# Side-chain swaps in a minibinder against a bacterial cupin

The target was a bacterial cupin type-2 domain-containing protein.

Target sequence: MQTIRVEETEGEVFPAGRRSCILGGPRGLPVEQFAVGHSTLFPQGAIPEHAHSNEEVYVVLAGRGEMRVGNDVRQVAATTAIYIPSNVPHSLINDSDEDLVVMWMYAPGGVVGHWEDERGGRPA

Starting minibinder: SESLYDFLDREFERTARARGAREAAVRAYREFLEEFRRRGGRFPRADPGVLAGLSQEELELFWALARELARAKRRYLRRARR

This is the structural model for those sequences.
């Protein structure tokens, strides 16, 4: 049995105000078919709008925020699971004063490119 | 007594200096803190373009202090209700 703790993973802080890490897939646990990760969105932080061919699920573990999937905009809170279809633009904004914690899973696995654009401070 | 804003500004300068943070990180945080003060203590969104030039350590410092601002505001408001 292989395990990983979020607290033992360095992760990366992005200009949009979140810490994200990969728990399995490209690194971490040796997941072959999908990727799984974890993000803490700081107060007023975000996962900026982006799209990819991978279908994805977010699961909110703590806090609340505004989720956009295409033209559908809703407030979400723990413990909501959110389905994101392939190639649909999506974003998550922490519009509160507390941390918003989310896990995400996408398939097929691999590295998605929007993180590089985000490191440069560009909106997706 | 010391205001929340003066307290956090003082703690930021001390922490940033002790950690050797670059001038860019200090400037970005001061702009963020001034906006926070201007908005009457409502938490603003930082400009990702301004933050993009920061090193990983500087970016972590910035957001750690922004999170502490949010916590301190909540504590301050709870005490004021008593």
């Amino acid at each position: 049995m292989q395990t990983i703790r979020v607290e033992e993973t360095e992760g990366e802080v992005f200009p949009a105000g979140r810490r994200s890490c990969i728990l399995g897939g490209p690194r971490g646990l040796p997941v072959e078919q999908f990727a799984v990760g974890h993000s803490t969105l700081f107060p007023q932080g975000a996962i900026p709008e982006h799209a990819h061919s991978n279908e994805e699920v977010y699961v909110v573990l703590a806090g609340r925020g505004e989720m956009r999937v295409g033209n559908d905009v809703r407030q979400v809170a723990a413990t909501t699971a959110i389905y994101i279809p392939s190639n649909v633009p999506h974003s998550l904004i922490n519009d509160s004063d507390e941390d918003l914690v989310v896990m995400w899973m996408y398939a097929p696995g691999g590295v998605v490119g929007h993180w590089e654009d985000e490191r440069g401070g560009r909106p997706a | 007594s010391e205001s929340l804003y003066d307290f956090l500004d003082r703690e930021f300068e001390r922490t940033a200096r002790a950690r050797g943070a670059r001038e860019a990180a200090v400037r970005a945080y001061r702009e963020f803190l001034e906006e926070f003060r201007r908005r009457g203590g409502r938490f603003p969104r930082a400009d990702p373009g301004v933050l993009a030039g920061l090193s990983q350590e500087e970016l972590e410092l910035f957001w750690a202090l922004a999170r502490e601002l949010a916590r301190a505001k909540r504590r301050y408001l709870r005490r004021a209700r008593r």

All structures and effects on binding described here were predicted by computation, and none was measured in a laboratory.

## Design 1: F43W and G49E

Two binder residues were swapped together: Phe43, in a loop, lay against target Gln44, and Gly49, in helix 3, grazed target Gly121. Against the starting design, the variant won on predicted affinity and became the incumbent.

Trp43 kept the Gln44 contact and added a hydrogen bond to target Asp97, which an indole NH can donate and a phenyl ring cannot. Glu49 still only grazed Gly121. Binder Trp63 gained a hydrogen bond to the backbone of target Pro15 and contacts with target Gln44 and Gly45, while binder Glu60 lost its salt bridge to target Arg19. The new hydrogen bonds plausibly helped, but neither swap was tested alone.

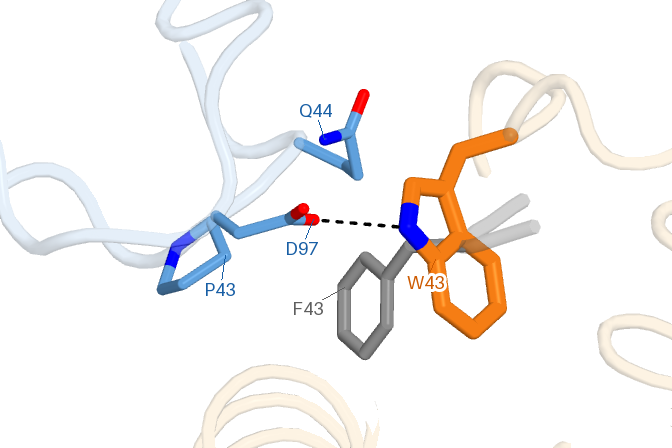
F43W beside target Pro43, Gln44 and Asp97, with the old side chain in gray, the new one in orange and target residues in blue. The close-ups each come from a single predicted structure, whose polar contacts are dashed; the description keeps to bonds found in a majority of the models.

## Design 2: R45W

Binder Arg45, a loop residue resting on target Ile93, became tryptophan. The change greatly decreased the binder's predicted affinity for the target.

Trp45 lay against target Gln44 instead. Binder Trp43 lost its hydrogen bond to target Asp97, although binder Glu60 regained its salt bridge to target Arg19. A second bulky ring may have disturbed the seating of the loop, or arginine itself may have been needed.

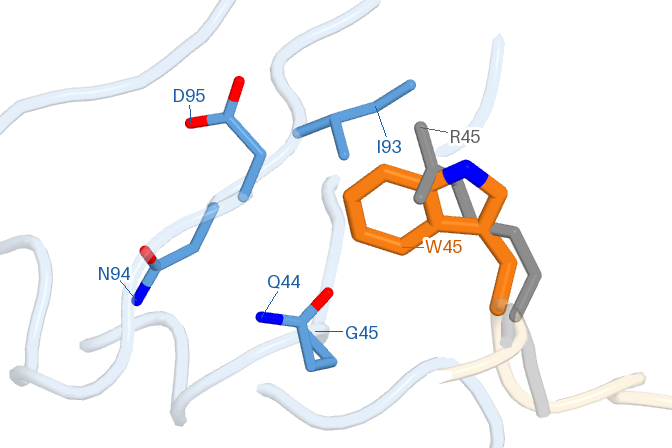
R45W with target Gln44, Gly45 and Ile93 to Asp95.

## Design 3: F32Y

Phe32, in binder helix 2, contacted target Gln44, and the swap to tyrosine added a hydroxyl to its ring. F32Y appeared to improve modelled binding and was carried forward.

Tyr32 touched Gln44 only lightly, so the contacts did not explain the gain. A more polar ring tip might have suited a partly exposed position at the edge of the interface.

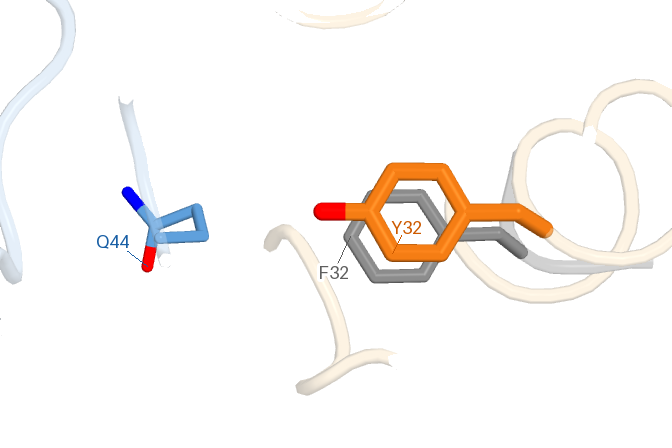
F32Y next to target Gln44.

## Design 4: R45K and E49Y

In the incumbent, loop residue Arg45 brushed target Ile93, and Glu49 in helix 3 rested on target Gly121. They became lysine and tyrosine, respectively. Against the incumbent, this variant lost heavily on predicted affinity.

Lys45 still brushed Ile93, Tyr49 lay across target Gly121 and Arg122, and binder Lys73 reached target Asp97. These added contacts gave no explanation for the loss, and this design alone could not assign it to either swap.

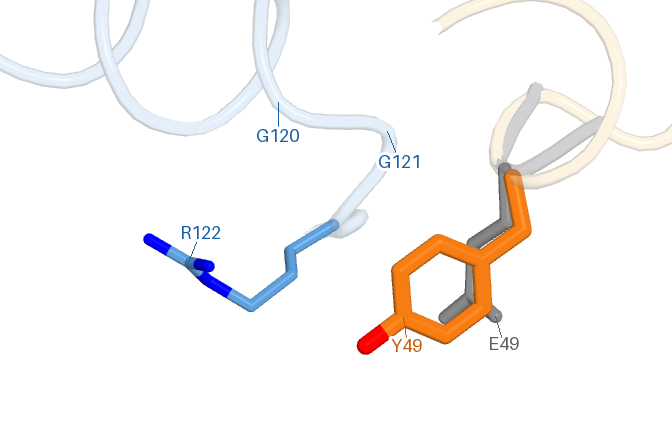
E49Y with target Gly120, Gly121 and Arg122.

## Design 5: R45K

Binder Arg45, with its glancing contact on target Ile93, was next swapped for lysine alone. The change sharply decreased computed affinity.

Lys45 had no persistent contact with the target, while binder Lys73 again reached target Asp97. R45K was thus enough to cause a large loss without E49Y. Since lysine kept the charge and tryptophan had offered bulk, the position probably depended on arginine's particular reach or its hydrogen-bonding guanidinium group.

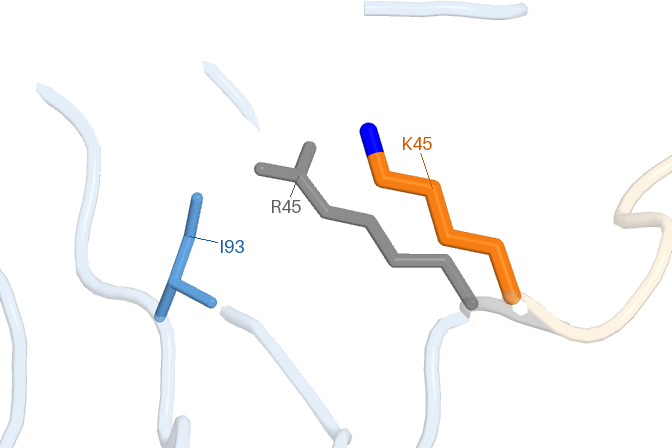
R45K beside target Ile93.

## Design 6: A70V and R74F

Both swaps fell in binder helix 4. Ala70 sat against target Pro43 and Asp97. Arg74 lay along target Asp97 and Glu98, hydrogen bonding to the backbone of the former and forming a salt bridge with the latter. Together, the swaps appeared to impair modelled binding severely.

The variant could not be placed reliably on the target. Phenylalanine offered neither charge nor hydrogen bonds to this acidic patch, and branched valine may have crowded a close approach. Either or both could have been responsible.

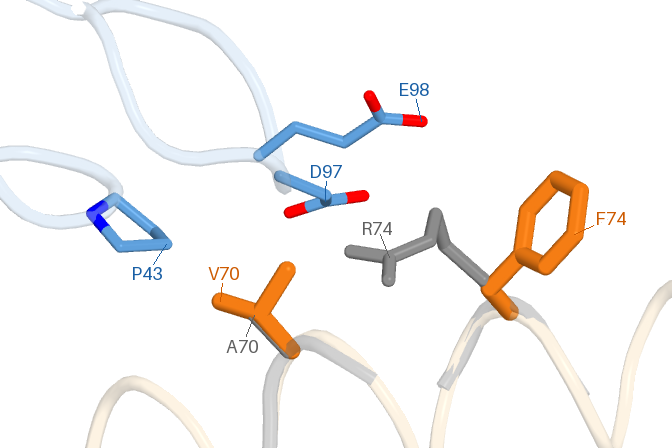
R74F and A70V, laid onto the earlier design's pose, with target Pro43, Asp97 and Glu98.

## Design 7: P48T

Pro48, in binder helix 3, leaned on target Gly121 and was replaced by threonine. The variant won on predicted affinity and replaced the incumbent.

Thr48 kept that contact, hydrogen bonded to the Gly121 backbone, and also met target Pro15 and Ala16. Elsewhere, binder Lys73 gained contact with target Asp97, and binder Arg74 lost its salt bridge to target Glu98. Glycine leaves its backbone accessible, and threonine, unlike proline, can donate a hydrogen bond to it. That bond, together with the bridging of two target segments, probably explained the gain.

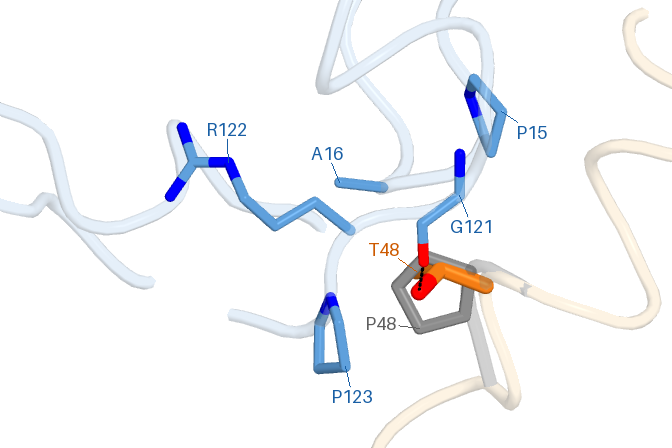
P48T with target Pro15, Ala16 and Gly121 to Pro123.

## Design 8: W63L

Trp63, in binder helix 4, hydrogen bonded to the backbone of target Pro15 and nestled among target Ala16, Gly17, Phe42, Gln44 and Gly45. Swapping it for leucine greatly decreased predicted affinity.

No dependable arrangement of the complex emerged. Leucine was hydrophobic too, but presumably could not replace the broad, flat indole or its hydrogen bond.

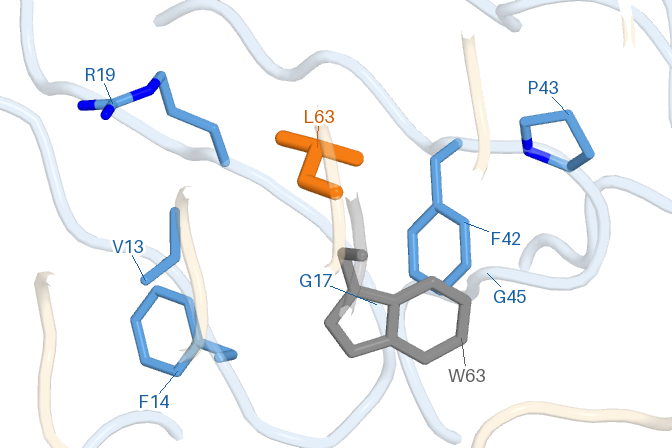
W63L among target residues including Val13, Gly17, Phe42 and Gly45.

## Design 9: A70L

Leucine replaced binder Ala70, whose methyl group projected from helix 4 toward target Pro43 and Asp97. A70L appeared to impair computed binding substantially.

Leu70 retained only the Pro43 contact. Binder Arg45 lost a hydrogen bond that it made in the incumbent to the backbone of target Gln44. Binder Trp63 lost both its bond to target Pro15 and its contact with Gln44. The larger side chain probably propped the helix away from the target, disturbing contacts some distance off.

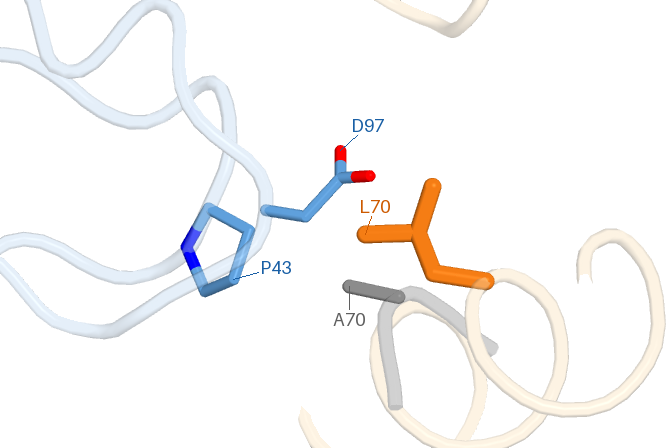
A70L with target Pro43 and Asp97.

## Design 10: E49N

Glu49, in binder helix 3, only skimmed target Gly121 in the incumbent. It became the shorter, neutral asparagine. Against the incumbent, the variant lost on predicted affinity.

Asn49 made faint contact with target Gly120, Gly121 and Arg122, and binder Arg74 recovered its salt bridge to target Glu98. The contacts did not account for the decline, although glutamate may have favored the helix or complemented nearby Arg122.

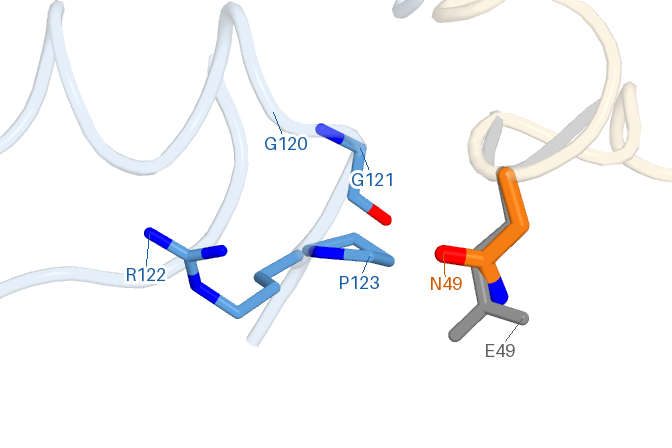
E49N alongside target Gly120 to Pro123.

## Design 11: A52N

Binder Ala52, in helix 3, sat against target Gly120 and was swapped for asparagine. The change decreased the binder's expected affinity.

Asn52 contacted target Pro15 instead, and binder Gln56 gained a hydrogen bond to target Arg122. However, binder Thr48 lost its contacts with target Pro15 and Ala16 and its bond to the Gly121 backbone. The larger residue seemed to gain its contacts at the expense of a more useful neighbor.

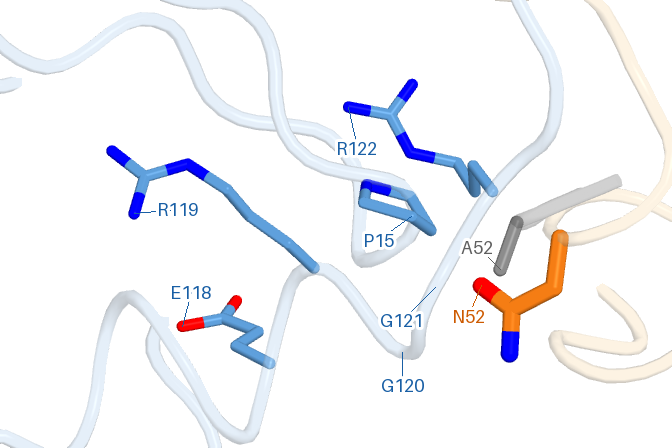
A52N with target Pro15 and Glu118 to Arg122.

## Design 12: A52I

The same binder alanine, resting on target Gly120, next became hydrophobic isoleucine. A52I appeared to impair modelled binding greatly.

Ile52 touched target Gly120 and Gly121, and binder Gln56 settled against target Val13. Binder Thr48 lost its contact and hydrogen bond with Gly121, and binder Arg45 lost its bond to target Gln44. Both a polar and a nonpolar replacement had now disrupted Thr48, suggesting that the problem was size.

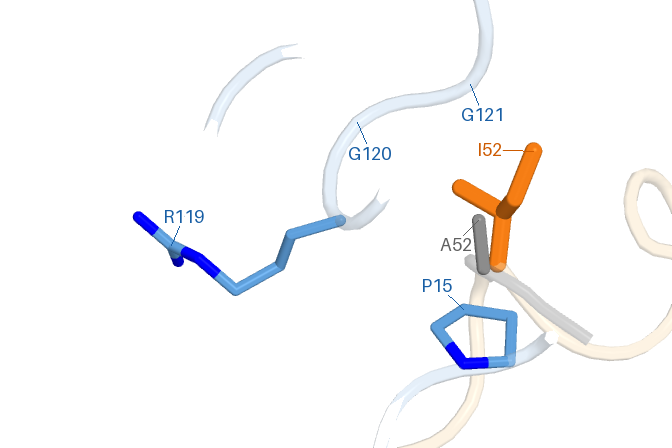
A52I with target Pro15 and Arg119 to Gly121.

## Design 13: E60F

Glu60, in binder helix 4, lay against target Val13 and was replaced by phenylalanine. Against the incumbent, the variant lost by a wide margin on predicted affinity.

Phe60 still met Val13, while binder Lys73 lost contact with target Asp97. This modest change did not readily explain so large a loss. Glutamate's charge may have mattered near target Arg19, its partner in some earlier designs.

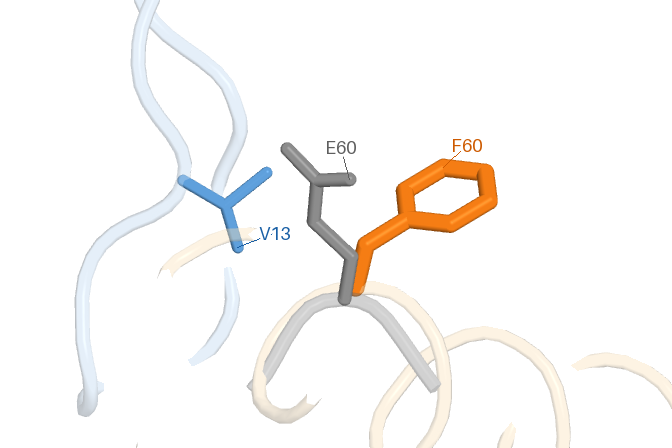
E60F next to target Val13.

## Design 14: Y32N

Binder Tyr32, in helix 2, made only light contact with target Gln44. Swapping it for asparagine decreased computed affinity.

Asn32 had no lasting contact with the target. Since little direct contact was lost, the aromatic ring may have served mainly to support the binder's own structure.

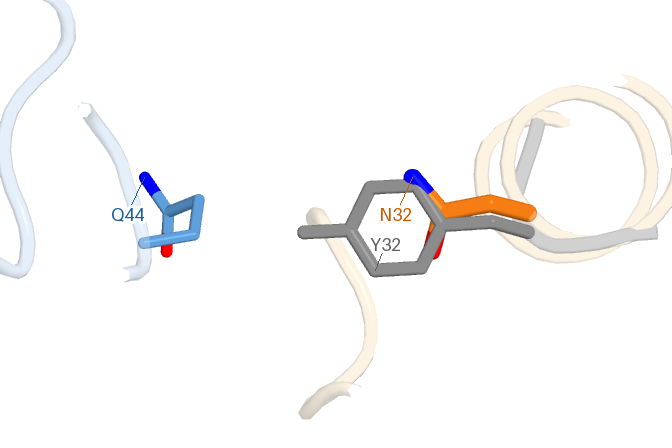
Y32N near target Gln44.

## Design 15: W63N

Asparagine, another hydrogen-bond donor, replaced binder Trp63, which bonded to the backbone of target Pro15 and lay between the target segments around Gly17 and Phe42. W63N appeared to impair predicted binding severely.

As with leucine, the binder's position on the target became uncertain. A small polar group seemed no more able than an aliphatic one to stand in for the indole.

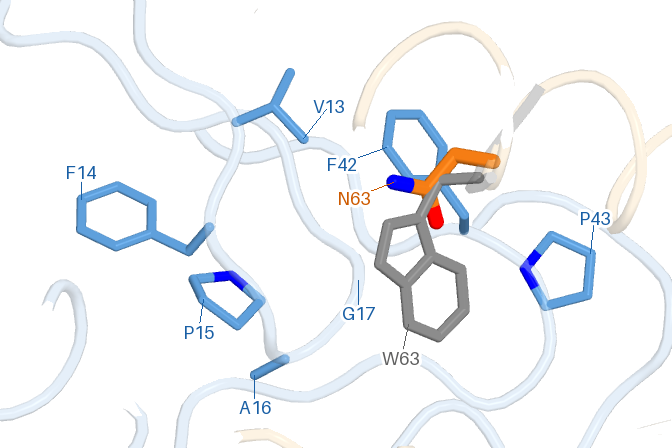
W63N with target Val13 to Gly17, Phe42 and Pro43.

## Design 16: L59K and K73I

In binder helix 4, Leu59 covered target Val13, Phe14 and Pro15, while Lys73 lay against target Asp97 and formed a salt bridge with it. With lysine at 59 and isoleucine at 73, the variant lost heavily to the incumbent on modelled affinity.

No trustworthy complex was obtained. One swap put a charge against a hydrophobic patch and the other removed a charge pair, so either could have contributed.

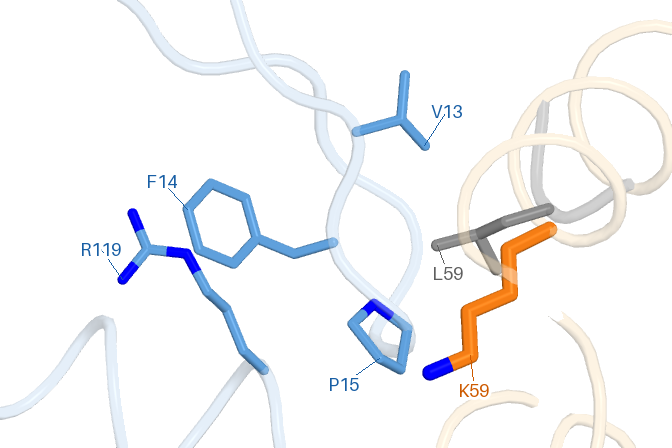
L59K, laid onto the earlier design's pose, with target Val13, Phe14, Pro15 and Arg119.

## Design 17: W63H and A66Y

Histidine replaced binder Trp63, which spanned the target surface from Pro15 across to Phe42 and Gly45. Tyrosine replaced binder Ala66, which grazed target Pro43 one turn further along helix 4. Together, the changes greatly decreased predicted affinity.

The binding geometry was left unresolved. Histidine's smaller ring may have underfilled the tryptophan site, and tyrosine may have crowded Pro43, but their effects could not be separated.

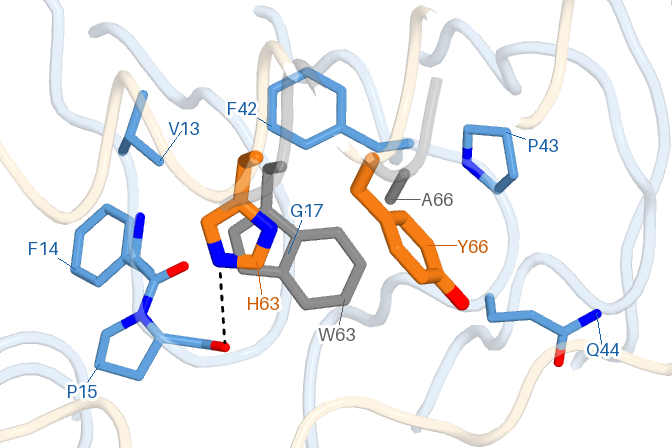
W63H and A66Y among target residues including Pro15, Gly17, Phe42, Pro43 and Gln44.

## The final design and what the target favored

The best was design 7, which carried F32Y, F43W, P48T and G49E. Its predicted binding was far better than that of the starting design, and its interface was modelled with confidence.

Final sequence: SESLYDFLDREFERTARARGAREAAVRAYREYLEEFRRRGGRWPRADTEVLAGLSQEELELFWALARELARAKRRYLRRARR

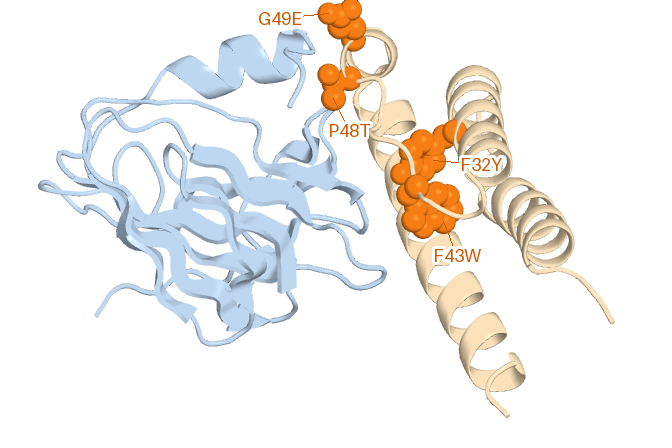
The whole final complex, with the target in pale blue, the binder in pale orange and side chains that differ from the start as orange spheres.

The predictions favored an interface built on binder helix 4. Trp63 supplied a broad ring and a hydrogen bond to the target backbone, and no tested replacement preserved a reliable complex. Hydrophobic Leu59 covered target Val13 to Pro15, with glutamate preferred to phenylalanine at binder position 60. The basic binder residues Arg67, Lys73 and Arg74 faced the target's acidic Asp97 to Asp99, although their individual contributions were not isolated.

Around that helix, the predictions favored hydrogen-bond donors directed at the target backbone: binder Thr48 for target Gly121, and binder Arg45 for target Gln44. They also favored tyrosine at binder position 32 and the pairing of Trp43 with Glu49. They argued against enlarging binder Ala52 or Ala70, where the two proteins seemed to approach closely, and against assuming that a residue of the same class, such as lysine for Arg45 or leucine for Trp63, would do the same job.